User: What is the target, and where does the binder sit?

Model: The target is a Metallosphaera RNA-binding protein involved in rRNA processing. The binder, a nanobody, covers several strands and their adjoining loops, where hydrophobic side chains lie among charged ones. Every structure and effect here is predicted, and no binding has been measured.

User: Here are the sequences, each numbered sequentially, without an antibody numbering scheme.

Target: MERVLPSIVKHVKQVPMGRFVKSVLNEKWLVAANPNLDYSREDPTGLILLDSGGRRVGKVLDVLGPIENPLLLVEPLTREEPRGDVFLEMPRIGRKRGGKR

Starting nanobody: QVQLVESGGGSVQAGGSLRLSCAASGSTSNIVLMGWFRQAPGKEREGVAALIVRKGSAYYANSVKGRFTVSLDNAKNTVYLQMNSLKPEDTALYYCAAYVLFLLGQTLPDITDYWGQGTQVTVSA

Modelled complex:
Amino acid sequence: MERVLPSIVKHVKQVPMGRFVKSVLNEKWLVAANPNLDYSREDPTGLILLDSGGRRVGKVLDVLGPIENPLLLVEPLTREEPRGDVFLEMPRIGRKRGGKR
Amino acid sequence: QVQLVESGGGSVQAGGSLRLSCAASGSTSNIVLMGWFRQAPGKEREGVAALIVRKGSAYYANSVKGRFTVSLDNAKNTVYLQMNSLKPEDTALYYCAAYVLFLLGQTLPDITDYWGQGTQVTVSA
């Protein structure tokens, strides 16, 4: 049973990120991040990564690397690294407000 | 091409302290993570502590939280591991590692890891 706030268009948004790059440290992952996002304005720390089927596969611990080739440090939520593209699960509040254009 | 040289290992009694150093040289500008690992005889190598170079954010294994501190001196390209309240189970060969970002090809970054030779830490009861 879902609640819909009157002023918000509900829709779970998945932001394309990239792919698994390498296992590092104590079984953390480095995942390529979308270079077109401004991580100083939209900090993904603490947000969940999804696979193409919507399964939660990881939790973002931090953002690193140069601006043009950003990486996510990820805590795995599954035993196996994701095989395809991963997506950032965005909070739906205020994300799709207004028309599509 | 990154070279890592660890130092500061030795023998100490339980409850004591040691400070390990890892000096990085070579092409160090693209190091994104540095960390400490350890391997005791007959055991698999395990992560101990790590640091995101540009941010200084640190991460620790549960077994060392509150006792070990990782830090970085950017001027010397040197990462440190301060080990306090040492226990016999901390006895191991300690390795420094650096993860370096390389931009090979046009689509995906590549991460290469470099390792030092290790420095021995022995903690007696």

What happens with p.Ala50Trp, p.Ile52His, p.Lys55His and p.Tyr59Trp in the nanobody's CDR2?

Model: The predicted effect is strongly negative. Originally, Ala50 meets target Leu25, Ile52 lies against target Asp62 and Leu64, and Lys55 and Tyr59 make polar bonds to that aspartate. The mutant cannot be placed reliably, so crowding by the tryptophans is only a guess. The start remains the running best.

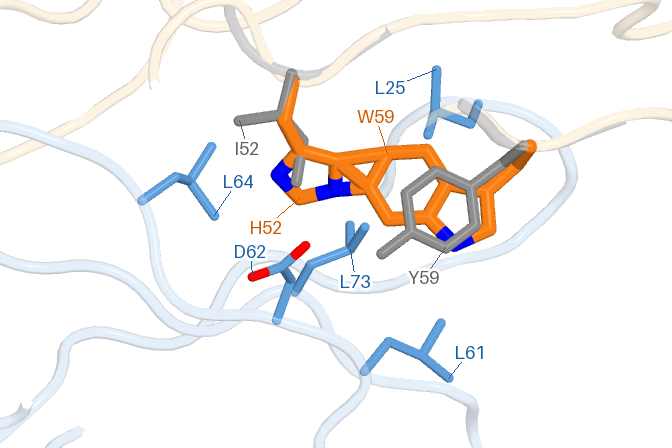
Mutations p.Ile52His and p.Tyr59Trp are overlaid on the earlier pose, old side chains gray and new ones orange, with target residues including Asp62 and Leu64 in blue. Dashes in these pictures mark polar contacts in a single prediction; only those that persist from model to model count as bonds in the text.

User: What about p.Arg54Ala, p.Ser57Pro, p.Tyr99Gln and p.Leu101Asn?

Model: The calculation heavily disfavors them, and they are dropped. In the start, Arg54 and Tyr99 hydrogen-bond to the target backbone at Gly65 and Leu25, Ser57 bonds to target Asp62, and Leu101 rests on target Pro66. No dependable arrangement emerges to show which of these contacts survive.

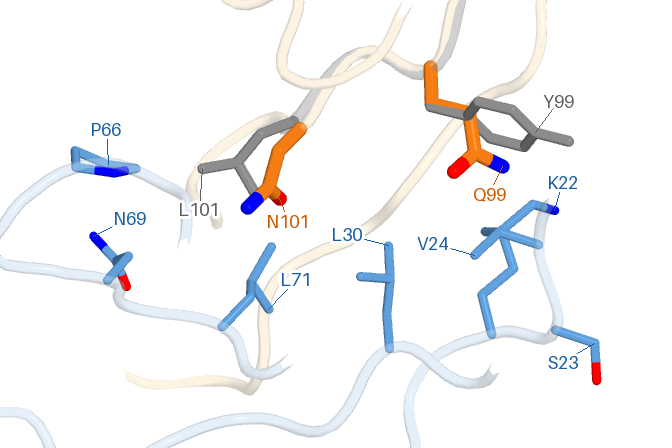
Mutations p.Tyr99Gln and p.Leu101Asn are superimposed on the earlier pose near target Lys22, Val24 and Pro66.

User: And p.Tyr59Gln, p.Tyr99Trp, p.Pro109Phe and p.Ile111Leu?

Model: This mutant is far inferior to the start by the score. It removes the Tyr59 ring from target Leu61 and Leu73 and reshapes CDR3, where Tyr99 and Ile111 flank target Lys22. Its position is too uncertain to single out a cause.

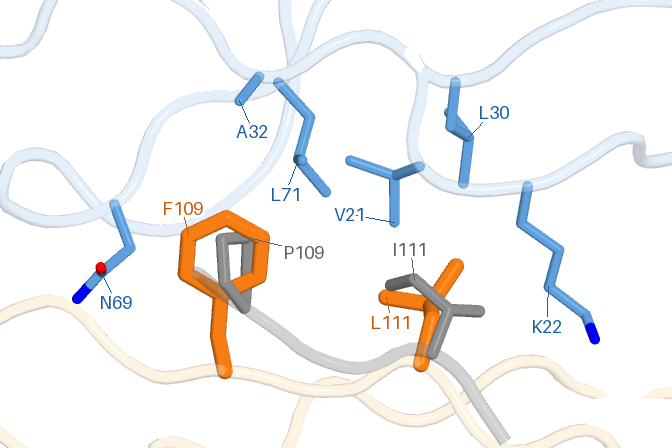
Mutations p.Ile111Leu and p.Pro109Phe are laid onto the earlier pose beside target Val21, Leu30 and Leu71.

User: How do p.Ser57Ile and p.Tyr59Ile fare?

Model: They are predicted to destabilize the complex greatly, so the start stands. Both original hydroxyls hydrogen-bond to target Asp62, which isoleucine side chains cannot do. Depriving a carboxylate of its partners is plausibly costly, though there is no trustworthy pose to confirm it.

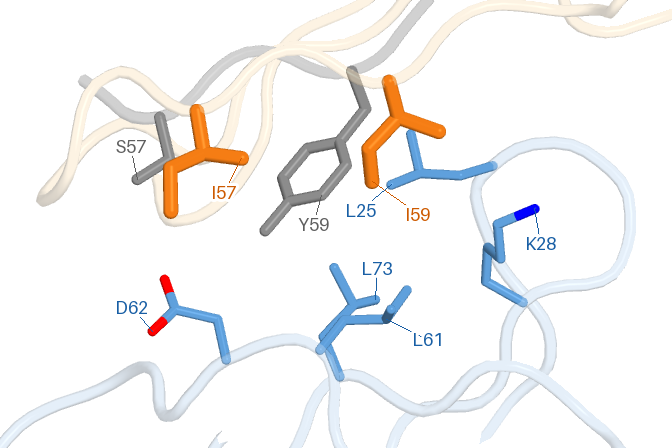
Mutations p.Tyr59Ile and p.Ser57Ile appear with target Leu61, Asp62 and Leu73.

User: What do p.Val32Leu and p.Ser57His do?

Model: The pair is computed to be favorable, and this mutant becomes the running best. In CDR1, Leu32 touches target Leu64 as valine does, while His57 preserves the hydrogen bond to target Asp62. The larger side chains may fit more snugly, but the partners are unchanged and neither mutation can be credited alone.

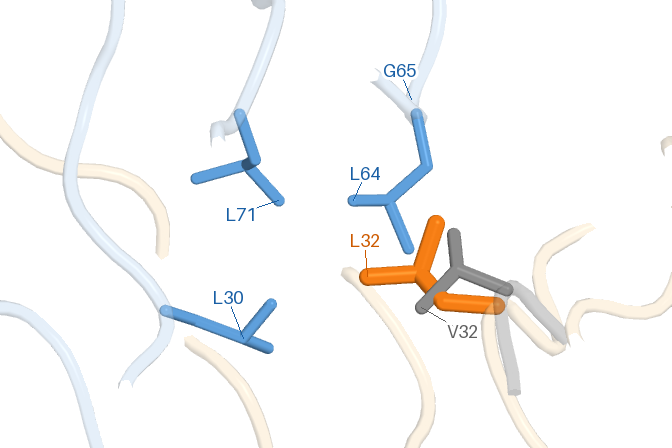
Mutation p.Val32Leu is shown near target Leu30, Leu64 and Leu71.

User: What comes of p.His57Tyr with p.Leu103Val?

Model: The predicted effect is negative, and neither is kept. Tyr57 lies against target Asp62 without histidine's hydrogen bond, whereas Val103 in CDR3 still reaches target Asn69. The missing bond is a likely reason, although the shorter valine may contribute.

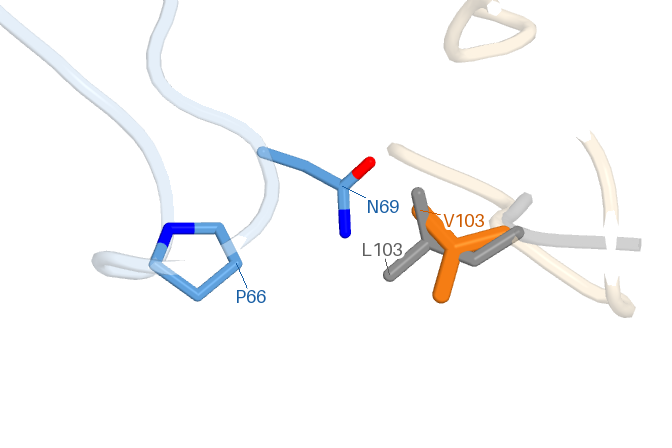
Mutation p.Leu103Val is drawn beside target Pro66 and Asn69.

User: How about p.Lys55Tyr, p.His57Ile, p.Ile111Leu and p.Asp113Tyr?

Model: They are computed to be highly unfavorable and are discarded. The running best has salt bridges from Lys55 to target Asp62 and from Asp113 to target Lys22. The replacements can form neither these nor the His57 hydrogen bond, which may be why the mutant finds no clear placement.

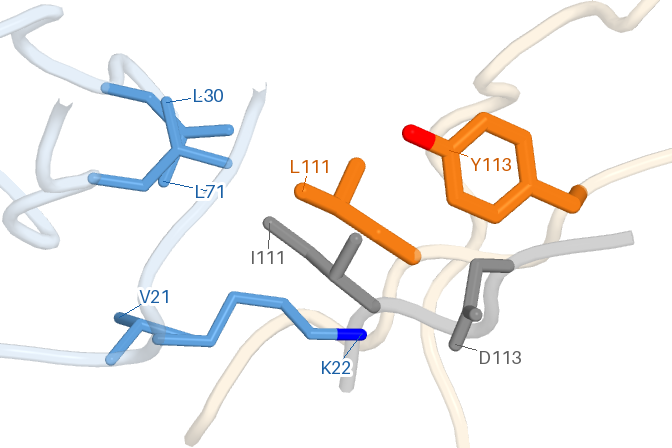
Mutations p.Ile111Leu and p.Asp113Tyr appear with target Val21, Lys22 and Leu30.

User: And p.Lys55Ile, p.His57Asn, p.Pro109Ile and p.Ile111Tyr?

Model: By the score, this mutant is far inferior to the running best. It loses the charge facing target Asp62 and puts a bulky ring where Ile111 nestles among target Val21, Lys22, Leu30 and Leu71. Either could hurt, but its contacts cannot be predicted reliably.

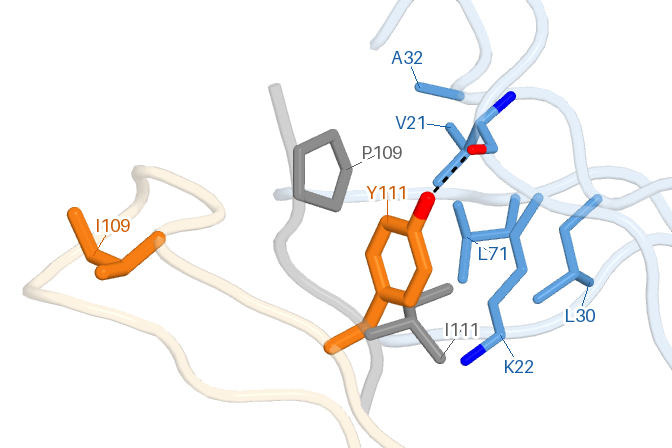
Mutations p.Ile111Tyr and p.Pro109Ile are shown by target Val21, Ala32 and Leu71.

User: What is the result of p.Tyr99Phe and p.Ile111Arg?

Model: A large destabilization of the complex is predicted, so both are dropped. Arg111 holds no lasting contact, and residue 99 moves from target Lys22 and Val24 to Leu30. The nanobody shifts, its Thr112 bonding to target Lys22 and its Leu101 leaving target Pro66. Arginine probably suits a hydrophobic patch beside a lysine poorly, though the lost hydroxyl may also matter.

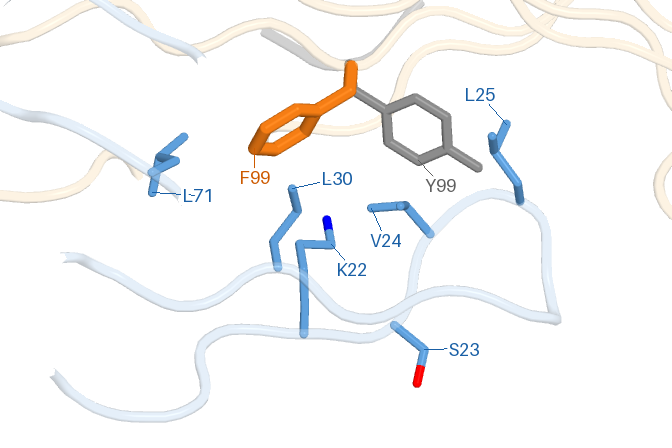
Mutation p.Tyr99Phe is drawn with target Lys22, Val24, Leu25 and Leu30.

User: What about p.Leu101Ile and p.Leu103Ile?

Model: The calculation favors them, and both join the running best. The isoleucines keep the leucines' contacts with target Pro66 and Asn69. Elsewhere, framework Phe37 and the backbone of binder Arg45 engage target Asn26, and binder Leu108 reaches target Arg19. Branching nearer the backbone may adjust how CDR3 seats the nanobody.

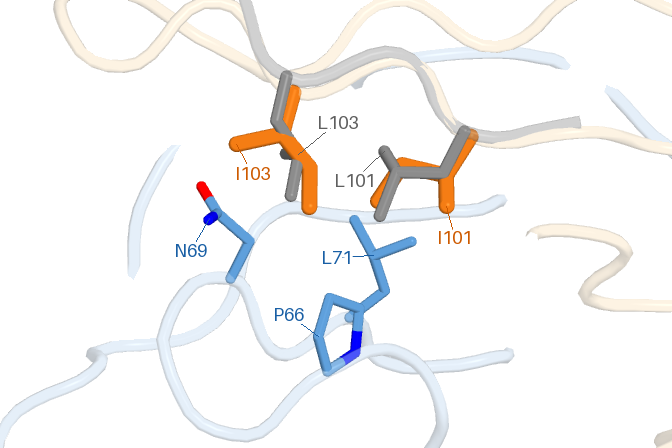
Mutations p.Leu101Ile and p.Leu103Ile appear alongside target Pro66, Asn69 and Leu71.

User: How do p.Arg54Gln, p.Leu108Gly, p.Ile111Val and p.Asp113Gln turn out?

Model: Their predicted effect is positive, and all are carried forward. Gln54 bonds to the backbone of target Gly65, whereas Arg54 by now lacks a stable partner. Val111 keeps target Lys22 and Leu30 and adds Val21. Binder Tyr59 gains target Lys28, and binder Pro109 settles against target Asn69 and Leu71. These gains apparently outweigh losing Leu108's contact with target Arg19 and Asp113's salt bridge to target Lys22.

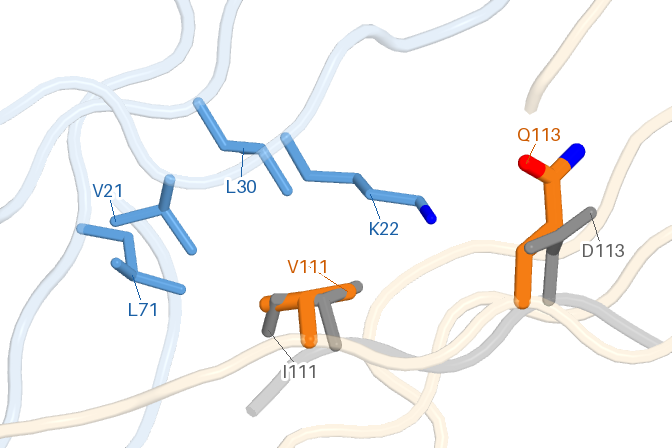
Mutations p.Ile111Val and p.Asp113Gln are shown with target Val21, Lys22 and Leu30.

User: And p.Leu33Val, p.Lys55Arg, p.Tyr59Arg and p.Ile101Val?

Model: This set is strongly disfavored by the calculation and is not kept. Val33 only grazes the target, where leucine fits against its Val24, Leu30 and Leu64, and Val101 scarcely reaches target Pro66. Arg55 retains the salt bridge to target Asp62, but Arg59 keeps only Leu61 of tyrosine's target partners. Thinner packing across the site seems the likely cost.

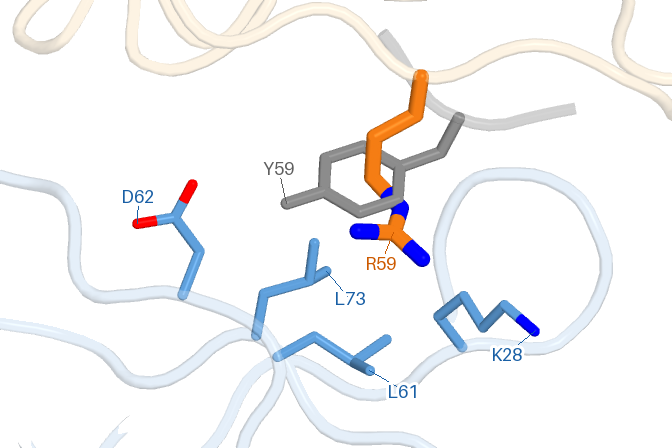
Mutation p.Tyr59Arg is drawn near target Lys28, Leu61, Asp62 and Leu73.

User: What do p.Ala50Val and p.Gln113Ile do?

Model: They are predicted to stabilize the complex, giving a new running best. Val50 adds target Val24 to alanine's contact with Leu25. Ile113 leans on target Lys22, which glutamine merely brushes, while binder Tyr99 lets go of that lysine. Modest extra hydrophobic bulk may help at either position, since even lysine offers a hydrocarbon stem.

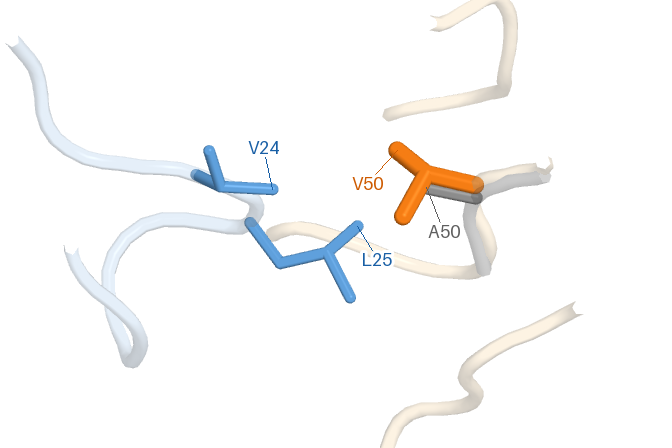
Mutation p.Ala50Val appears beside target Val24 and Leu25.

User: What happens with p.Pro109Val and p.Asp110Phe?

Model: The predicted effect is about neutral, so the running best is unchanged. Val109 keeps target Asn69 but loses Leu71, while binder Tyr99 regains target Lys22. Phe110, like the aspartate, only skims target Val21, so its ring appears to add little.

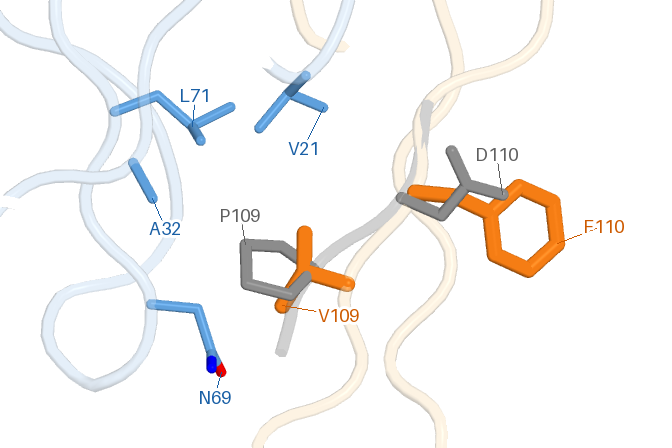
Mutations p.Pro109Val and p.Asp110Phe are shown near target Val21, Asn69 and Leu71.

User: How about p.Leu33Ile and p.Ile113Gln?

Model: The mutant is inferior by the score and is set aside. Ile33 keeps target Leu30 and Leu64 and adds Val24, Gln113 still meets target Lys22, and binder Leu32 and Tyr99 gain contacts. These contacts do not explain the decline.

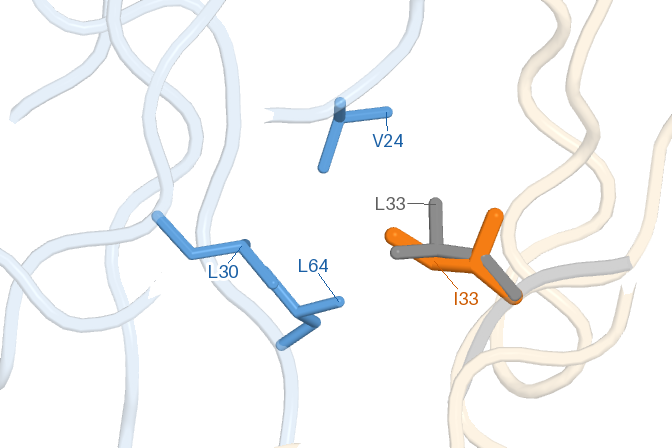
Mutation p.Leu33Ile is drawn with target Val24, Leu30 and Leu64.

User: And p.Leu32Tyr with p.Tyr59Arg?

Model: The pair is computed to be very unfavorable, and neither is retained. Tyr32 rests on target Gly65 and Pro66, whereas leucine makes only glancing contacts. Arg59 holds target Leu61 but gives up Lys28, Asp62 and Leu73, and binder Tyr99 loses its bond to the backbone of target Leu25. Arginine seems a poor substitute for tyrosine's ring and hydroxyl, though it is never tested alone.

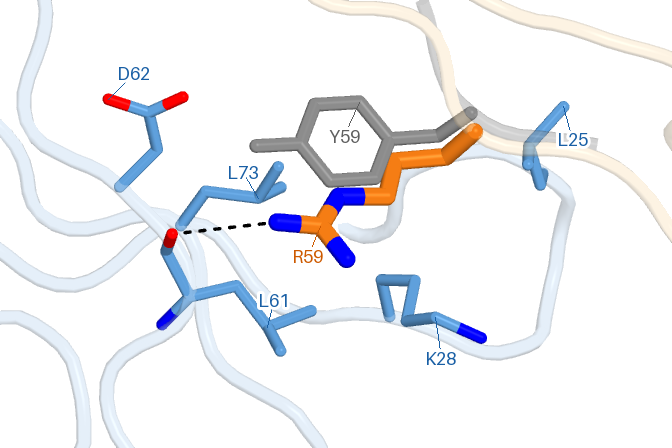
Mutation p.Tyr59Arg appears among target Leu25, Lys28, Leu61, Asp62 and Leu73.

User: Which design is best overall?

Model: It is the one carrying p.Val32Leu, p.Ala50Val, p.Arg54Gln, p.Ser57His, p.Leu101Ile, p.Leu103Ile, p.Leu108Gly, p.Ile111Val and p.Asp113Ile. It is far superior to the start by the score, and its interface is predicted with confidence.

Final nanobody: QVQLVESGGGSVQAGGSLRLSCAASGSTSNILLMGWFRQAPGKEREGVAVLIVQKGHAYYANSVKGRFTVSLDNAKNTVYLQMNSLKPEDTALYYCAAYVIFILGQTGPDVTIYWGQGTQVTVSA

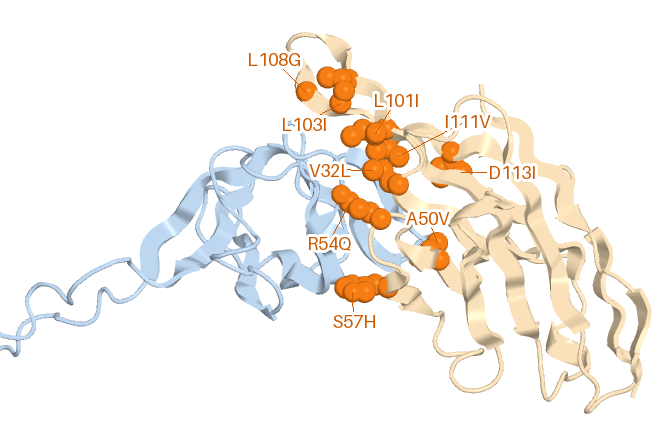
The whole final complex shows the target in pale blue and the nanobody in pale orange, with side chains that differ from the start as orange spheres.

User: What does this target want from a binder?

Model: The predictions favor polar partners around target Asp62: a positive charge at binder position 55, a hydrogen-bonding residue such as His57, and Tyr59, whose ring also covers target Leu61 and Leu73. Binder Gln54 and Tyr99 add hydrogen bonds to the target backbone.

Elsewhere they favor medium-sized aliphatic side chains. Binder Leu33 and Ile52 cover target Leu64, Val50 meets target Val24 and Leu25, and Ile101 and Ile103 follow the target loop at Pro66 and Asn69. Binder Val111 fits target Val21 and Leu30, and Ile113 lies against target Lys22, where a salt bridge appears dispensable.

Because the mutations come in groups, each preference is an inference. On that footing, the predictions argue against stripping target Asp62 of its partners, replacing binder Tyr59, shortening binder residues 33 and 101 together, or putting a charged or aromatic side chain at binder position 111.